Designing a minibinder against a bacterial isochorismatase hydrolase

How does a small helical protein grip a surface made largely of charged and polar groups? That is the problem posed by this site on a bacterial isochorismatase hydrolase. Acids, bases, amides and exposed loop backbone all interact comfortably with water, and a binder has to repay the cost of pushing that water aside. All the structures and binding effects described here are computed, and none has been measured.

The target sequence: MLQPQECVLVIVDVQGKLATLMHQAEELETRLTTLVKAAELFEIPVVWLEQLPEKLGATSPALAELLTPHYQPIPKAHFSGWHAEPFRQALQQYGRPKVLLAGIETHICVYQTCRDLLDNEYEVHLVTDAVSSRTEANKRLGCEMMTQHGALLTNCESLLFELQAEASGDRFRALLKLIK

The starting binder, 94 residues long: SDEKRLRRLREKFREAVERARNGGESEANDALGFAQRLASHIREYFERAAERGDEDAARRLEEADRELEREIAGQSPDFRERFRAYLERLRAAR

Modelled complex:
């Protein structure tokens, strides 16, 4: 069972106009904001990536508002976040061996980031309802490719209940408000 | 398997330590990252062994942690301090 202190949340490239073009974009935004709020609840650190922000723009406002009190986005030019040295430094600084992976696009930047994380012996948990691509087919392909390379699948609700483990207490009540 | 993953991770850890010997801060941070991930996997391995009734699992885990500390003894004081703090964090989590 996942423990909160073992985890780090990686959010990949949830930027402006591109995010609105994703398959089920409204649901995706809901899941991503839920996931960031849950990360705060469970004291799980976040590493936040942006692809070429000078060209593709900033992270979606709803998500950025939740992240900016504590985090700054890490810009990258490679599809994989692993080639941005600040990304590797942030992961090493937190020292969390298990990555909760979310963002866009599932079959491109998320996939290539996942591959590098797995090659560097991180355990990757792909949050399947917090990833998307412009088409459902490409989302499905990306999930399949990541699983074939050793990623584990979850979704927001299953993940949050696993992290909470017990159906009692203030944290559980706060969790229920996030998923209602 | 767990044993196969541990062997692969040990190999990558030793390679990263060798690169750090002749490298800068980036190579040292990489080696520290592999050391931390190896320690986490070793702890999970022995915790599962204890759940299966291995009465020596706790002792073997302590021996494995000490062995890792010996393997990184040639690293900088900052490296060693950060690794020791990581091991303490793993112990406190359980």
């Amino acid at each position: 069972m996942l423990q909160p202190q073992e985890c780090v949340l990686v959010i990949v490239d949830v930027q402006g106009k591109l995010a609105t073009l994703m398959h089920q974009a409204e649901e995706l935004e809901t899941r991503l904001t839920t996931l960031v709020k849950a990360a705060e609840l469970f004291e799980i650190p976040v590493v936040w990536l942006e692809q070429l922000p000078e060209k593709l723009g900033a992270t979606s406002p709803a998500l950025a508002e939740l992240l900016t009190p504590h985090y700054q986005p890490i810009p990258k030019a490679h599809f994989s976040g692993w080639h941005a040295e600040p990304f590797r430094q942030a992961l090493q600084q937190y020292g969390r061996p298990k990555v909760l992976l979310a963002g866009i696009e599932t079959h491109i930047c998320v996939y290539q980031t996942c591959r590098d994380l797995l090659d560097n012996e991180y355990e990757v948990h792909l949050v399947t309802d917090a990833v998307s691509s412009r088409t459902e087919a490409n989302k499905r392909l990306g999930c399949e490719m990541m699983t074939q390379h050793g990623a584990l699948l979850t979704n927001c609700e299953s993940l949050l209940f696993e992290l909470q483990a017990e159906a009692s207490g203030d944290r559980f009540r706060a969790l229920l408000k996030l998923i209602k | 398997s767990d044993e196969k993953r541990l062997r692969r991770l040990r190999e990558k850890f030793r390679e990263a330590v060798e690169r750090a010997r002749n490298g800068g801060e980036s190579e040292a941070n990489d080696a520290l990252g592999f050391a931390q991930r190896l320690a986490s996997h070793i702890r999970e391995y022995f915790e599962r062994a204890a759940e299966r009734g291995d009465e020596d699992a706790a002792r073997r885990l302590e021996e494995a942690d000490r062995e890792l500390e010996r393997e990184i003894a040639g690293q900088s004081p900052d490296f060693r301090e950060r690794f020791r703090a990581y091991l303490e964090r793993l112990r406190a989590a359980r």

In the starting model, binder helices 1 and 2 meet the target around Asp119, Asn120, Glu121 and Tyr122. Helices 2 and 4 cover a second target stretch, from Gln92 to Lys98, and helix 4 also reaches target Gln5. Each mutant changes one binder residue in the baseline, meaning the best design so far, and is compared with that baseline.

1. Computed against the starting baseline, Arg37Ala is strongly negative for binding. Arg37, on binder helix 2, hydrogen bonds to the backbone of target Asn120 and to target Tyr122, and it also rests against that tyrosine. Alanine's methyl group has neither the reach nor the donors for this, which probably explains why the mutant has no reliably modelled position on the target. Arg37 stays.

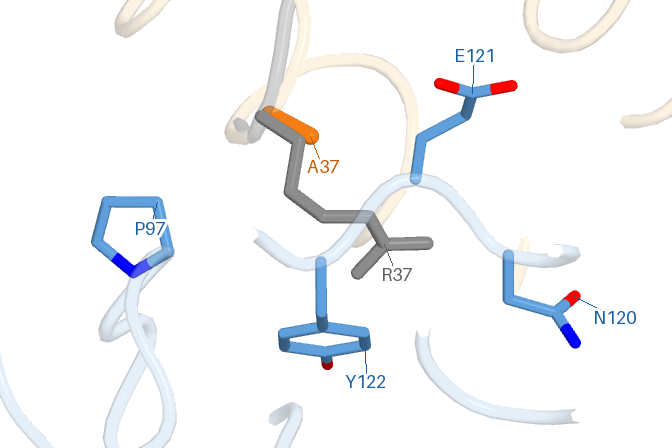
Arg37Ala overlaid on the baseline pose, with the old side chain in gray, the new one in orange, and target Pro97, Asn120, Glu121 and Tyr122 in blue. The close-ups each come from a single predicted structure, whose polar contacts are dashed; some don't hold up in repeat predictions, and the text doesn't count them.

2. Leu9Tyr is a predicted loss for binding. Leu9, on binder helix 1, lies against target Glu121. Tyrosine is larger, stiffer and more polar, so it may fit that space poorly, but the mutant's placement is too uncertain to show what the ring does. The baseline keeps leucine.

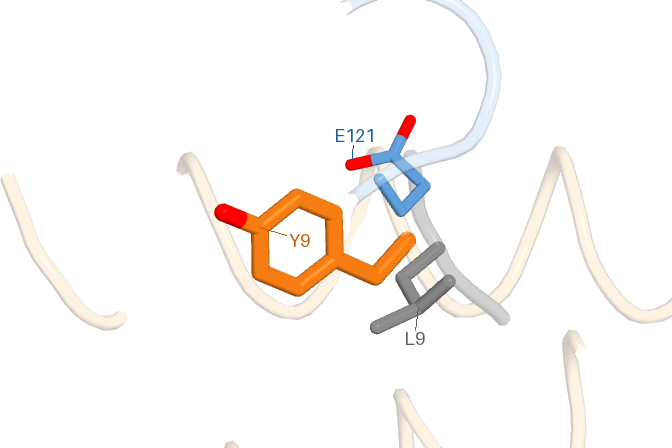
Leu9Tyr on the binder, beside target Glu121.

3. In the Phe34Ala mutant, the modelled interaction with the target is greatly weakened. Phe34, on binder helix 2, sits against target Asn120, and with alanine there no convincing complex emerges. A reasonable inference is that this position needs a side chain long enough to reach the target surface. The mutation is dropped.

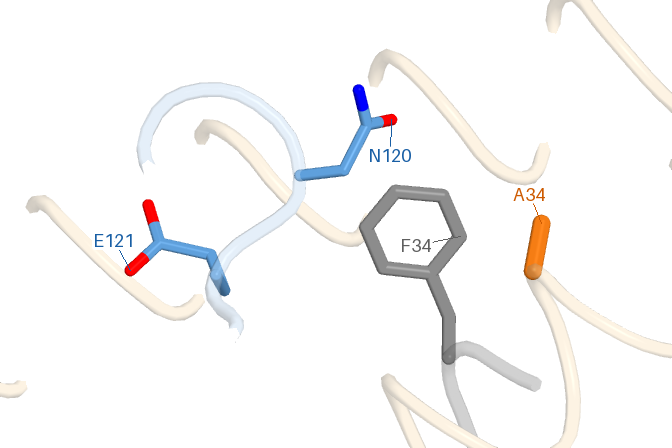
Phe34Ala, with target Asn120 and Glu121.

4. The Arg37Gly mutant's predicted binding is far weaker than the baseline's. Glycine removes the whole side chain that engages target Asn120 and Tyr122, and the binder again finds no dependable placement. Glycine can also loosen a helix, but helix-friendly alanine fares badly too, so the missing arginine contacts are the likelier cause. The baseline is unchanged.

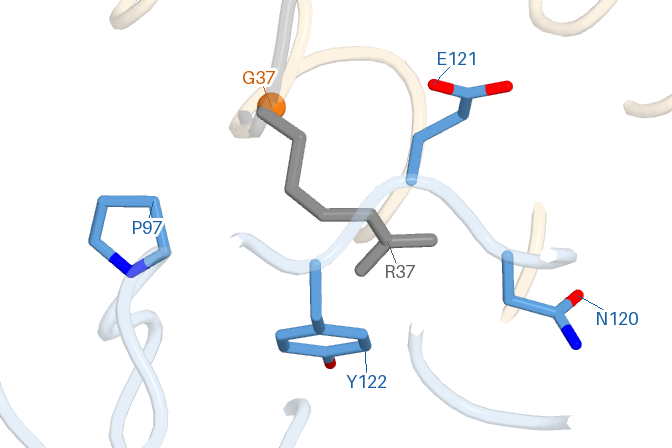
Arg37Gly overlaid on the baseline pose, with target Pro97, Asn120, Glu121 and Tyr122.

5. With Ser26Leu, the binder is expected to hold the target about as strongly as before. Ser26, on binder helix 2, only grazes target Glu85, and leucine adds an equally faint touch on target Gln89. Elsewhere, binder Phe34, Arg37 and Leu38 settle against target Glu121, while binder Leu9 leaves it and binder Lys12 and Arg82 lose hydrogen bonds. These shifts may cancel out, and serine stays.

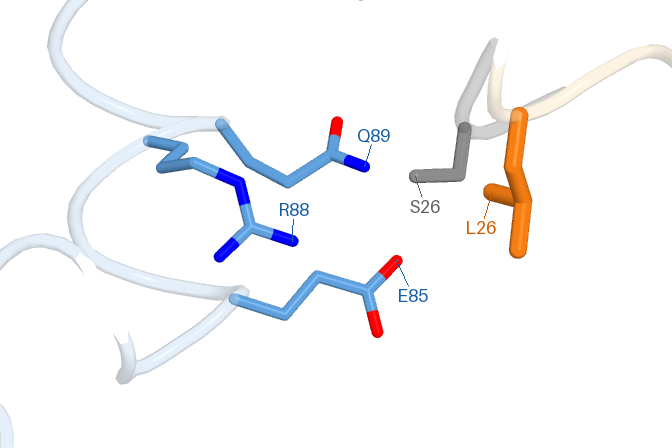
Ser26Leu, with target Glu85, Arg88 and Gln89.

6. Computed against the baseline, His41Arg is positive for binding. His41, on binder helix 2, skims target Glu121, while arginine extends this light contact to target Tyr122 and Glu123. Binder Phe34 also gains packing against target Glu121. Such faint contacts at position 41 leave it unclear whether the benefit comes from adding arginine near the acids or from removing histidine. His41Arg joins the baseline.

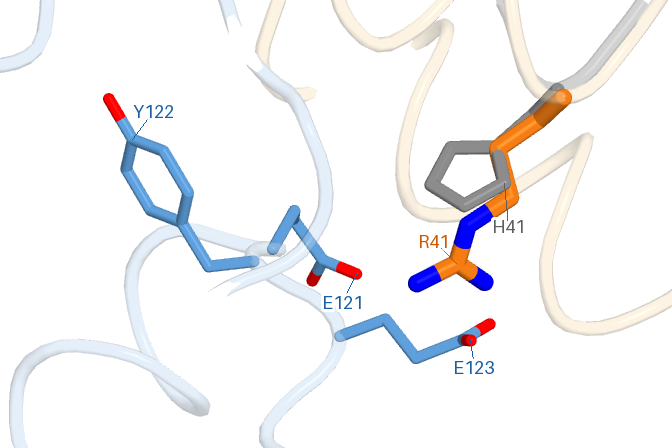
His41Arg, with target Glu121, Tyr122 and Glu123.

7. Arg37Lys is a large predicted loss for binding. Lysine keeps the positive charge and the hydrogen bond to the backbone of target Asn120, and it lies against target Glu121 and Tyr122. However, the hydrogen bond to target Tyr122 and the contact with target Pro97 disappear, and binder Phe34 comes off target Asn120. Together with alanine and glycine, this suggests a need for arginine's broad, flat guanidinium group, which can serve several partners at once. Arg37 is retained.

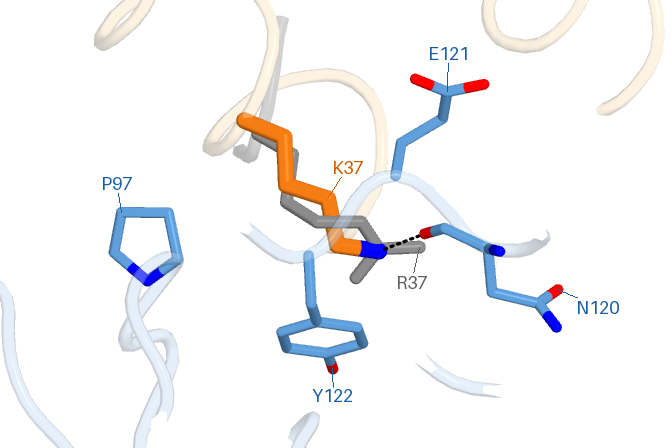
Arg37Lys, with target Pro97, Asn120, Glu121 and Tyr122.

8. In the Phe34Lys mutant, the modelled interaction is strengthened. Like phenylalanine, lysine lies along target Asn120 and Glu121, and it adds a hydrogen bond to the backbone of target Asp119. Its carbon chain plausibly supplies the packing that alanine lacks, with a polar tip as a bonus. Binder Arg37 and Leu38 also close in on target Glu121, and binder Gln36 bonds to target Gln92, while Arg8, Leu9 and Lys12 on binder helix 1 give up contacts. Phe34Lys is carried forward.

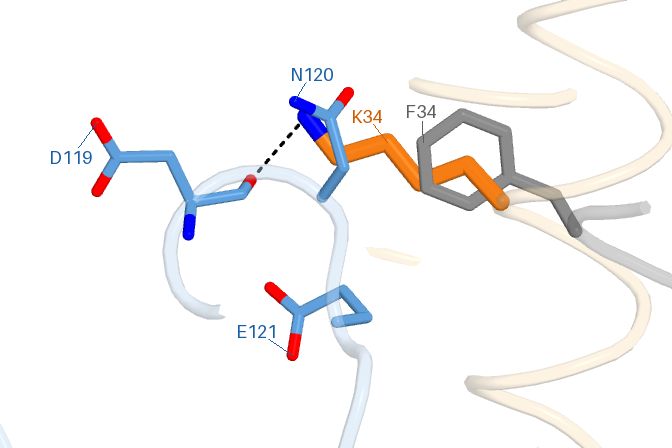
Phe34Lys, with target Asp119, Asn120 and Glu121.

9. The Asn22Asp mutant's predicted binding is on par with the baseline's. Neither residue at this position on binder helix 1 makes lasting contact with the target, so the added negative charge is probably too remote to matter. The baseline keeps asparagine.

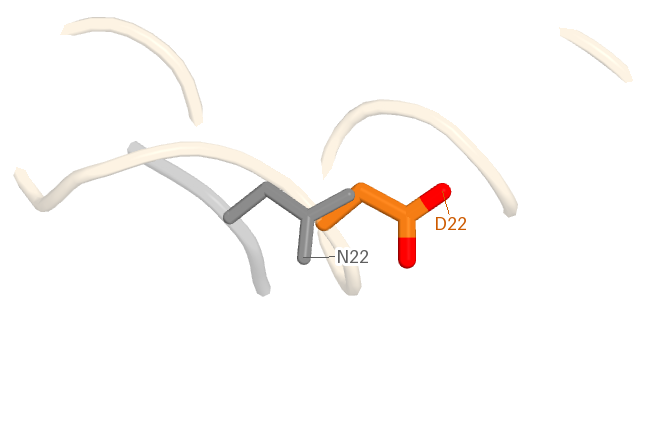
Asn22Asp, with no target residue near enough to draw.

10. If the binder carries Tyr86Leu, it is expected to bind much less strongly. Tyr86, on binder helix 4, rests on target Gly95, whereas leucine makes no persistent contact. The hydrogen bond from binder Gln36 to target Gln92 goes too, and separating the like charges of binder Arg48 and target Lys98 does not compensate. Glycine leaves its backbone exposed, and a flat ring probably covers it better than a shorter, branched side chain can. Tyr86 stays.

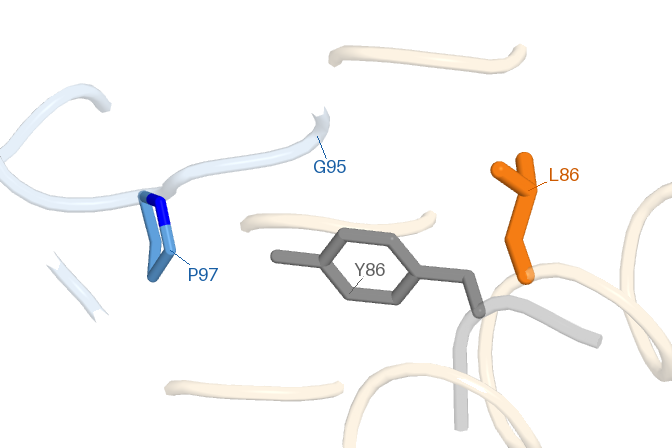
Tyr86Leu, with target Gly95 and Pro97.

11. Computed against the baseline, Leu68Phe is positive for binding. This position is on binder helix 3, and neither side chain steadily touches the target, so the contacts do not explain the gain. The larger ring might brace the binder's own helices, though that is a guess. Leu68Phe enters the baseline.

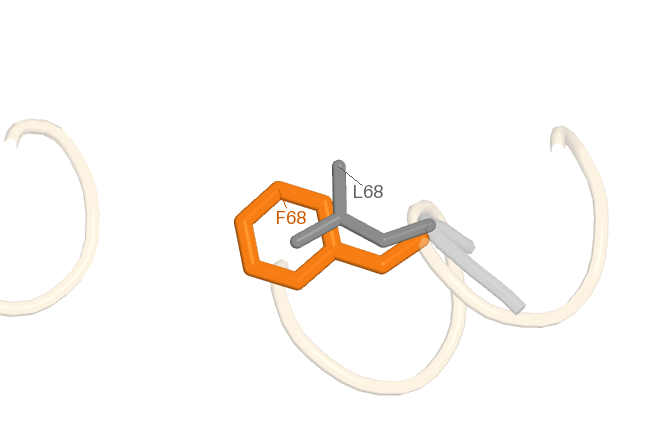
Leu68Phe, with no target residue close enough to show.

12. Ser40Phe is a predicted gain for binding. In the current baseline, Ser40 on binder helix 2 has no stable target contact. Phenylalanine reaches target Glu6, Pro97 and Lys98, and the proline ring and the carbon stems of the two charged residues likely give it a nonpolar seat. In addition, the backbone of binder Ala93 hydrogen bonds to target Gln5, and binder Arg94 no longer sits near the like charge of target Lys98. Ser40Phe is kept.

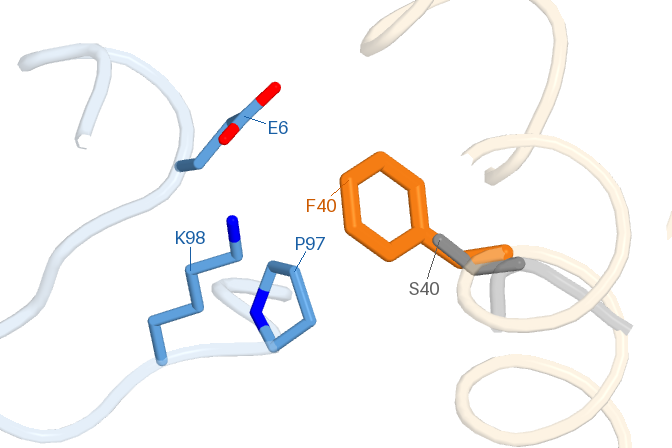
Ser40Phe, with target Glu6, Pro97 and Lys98.

13. In the Asp30Gln mutant, the computed interaction is sharply weakened. Asp30, on binder helix 2, only brushes target Arg88, yet the glutamine version cannot be placed on the target with any certainty. So light a contact does not account for so large an effect. Longer-range attraction between the acid and the target's arginine is one possibility. Aspartate remains.

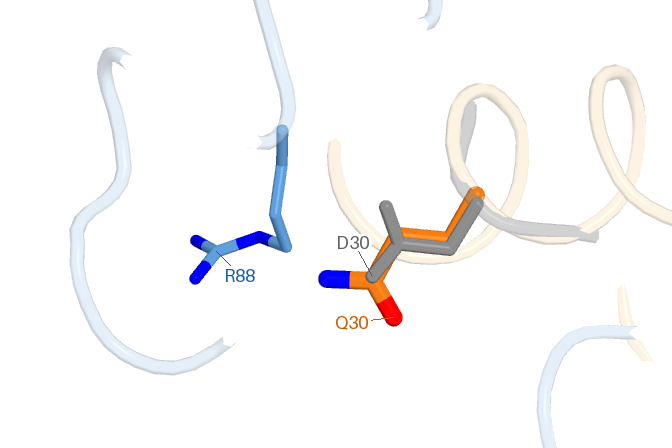
Asp30Gln overlaid on the baseline pose, with target Arg88.

14. The Arg89Ala mutant's predicted binding is about level with the baseline's. Arg89, on binder helix 4, leans on target Gly95 and hydrogen bonds to its backbone, but it also brings positive charge close to target Arg96. Alanine removes the contacts and the likely repulsion together, which may be an even trade. The mutation is not adopted.

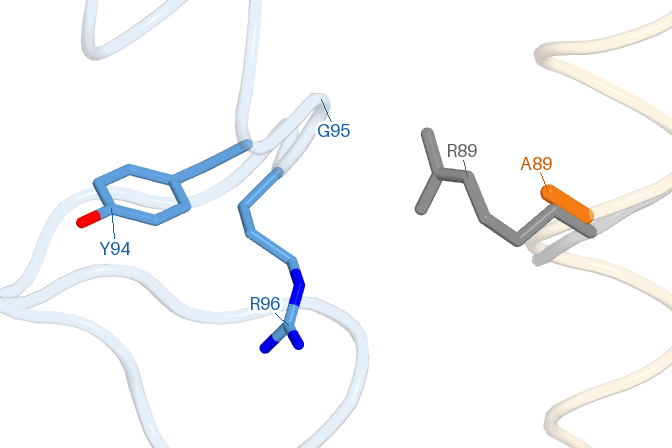
Arg89Ala, with target Tyr94, Gly95 and Arg96.

15. With Arg41Gly, the binder is expected to bind about as strongly as the baseline. By now binder Arg41 forms a salt bridge with target Glu121 and a hydrogen bond to its backbone, and glycine keeps neither, so the contacts do not explain the tie. Exposed polar bonds may only just repay the water they displace, and the earlier gain here may owe more to losing histidine. The baseline keeps Arg41.

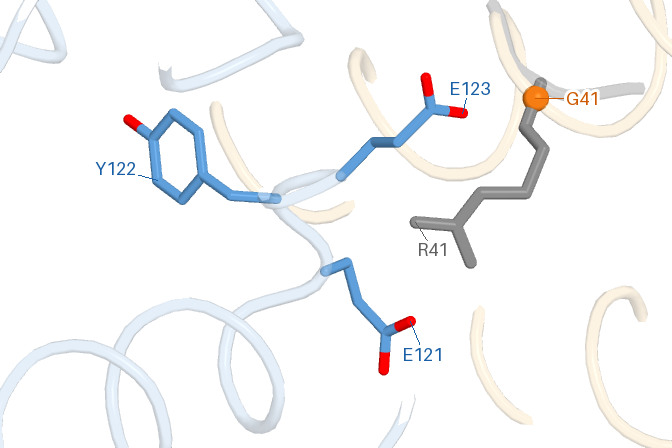
Arg41Gly, with target Glu121, Tyr122 and Glu123.

16. Computed against the baseline, Arg48Met is flat for binding. Arg48, on binder helix 2, sits near the positive charge of target Lys98, while methionine has no regular target contact. Removing the mismatch brings no clear benefit, perhaps because water already screens these flexible side chains from each other. Arg48 stays.

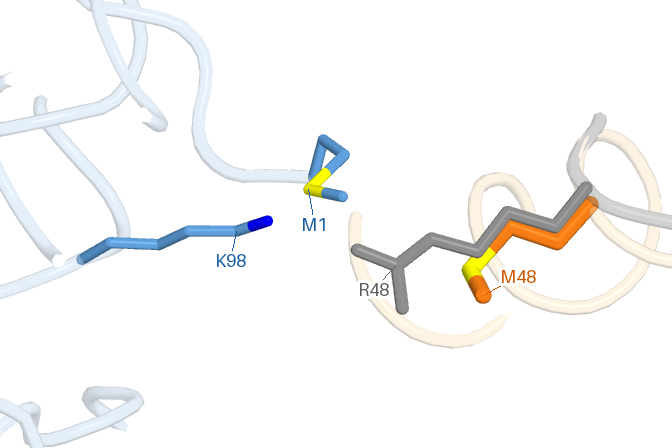
Arg48Met, with target Met1 and Lys98.

17. Arg82Asn is predicted to be binding-neutral. Arg82, on binder helix 4, hydrogen bonds to target Gln92 in the starting design but has only a glancing contact with it in this baseline. The shorter asparagine falls out of contact, apparently with little left to lose. The baseline stands.

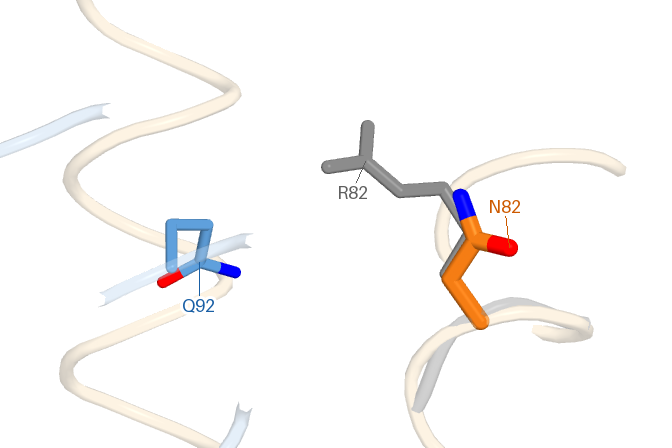
Arg82Asn, with target Gln92.

The best design combines Phe34Lys, Ser40Phe, His41Arg and Leu68Phe. Its predicted binding is far better than the starting binder's, and its interface is modelled with confidence.

Its sequence: SDEKRLRRLREKFREAVERARNGGESEANDALGKAQRLAFRIREYFERAAERGDEDAARRLEEADREFEREIAGQSPDFRERFRAYLERLRAAR

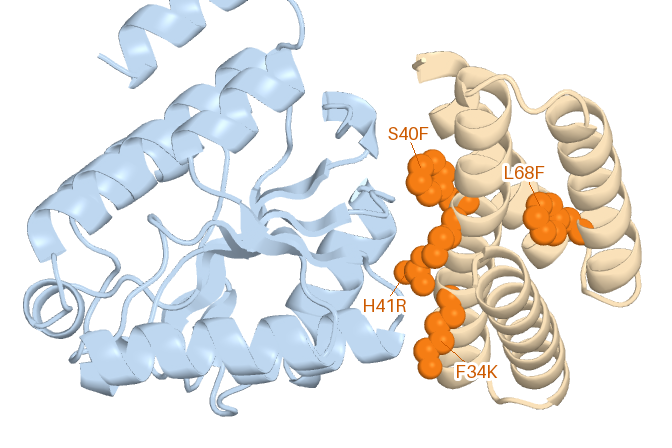
The whole final complex, with the target in pale blue, the binder in pale orange, and the side chains that differ from the start as orange spheres.

So what does this target want? The predictions favor an interface built around binder helix 2, with arginine at position 37 engaging target Tyr122 and the backbone of target Asn120. At binder position 34 they favor a long side chain lying along target Asn120 and Glu121, with lysine the best of those tried. They also favor aromatic rings on the less polar patches: binder Phe40 by target Pro97, and binder Tyr86 over target Gly95. Aspartate at binder position 30 and phenylalanine at 68 are preferred too, for reasons the contacts leave open.

The predictions argue against replacing binder Arg37, even with lysine, and against alanine at binder position 34, leucine at 86, glutamine at 30 or tyrosine at 9. Binder positions 22, 26, 48, 82 and 89 tolerate the changes tried. At binder position 41, arginine is favored over histidine, but glycine does about as well as arginine in the final design, so a modelled salt bridge is not by itself a sign that a residue carries the interface.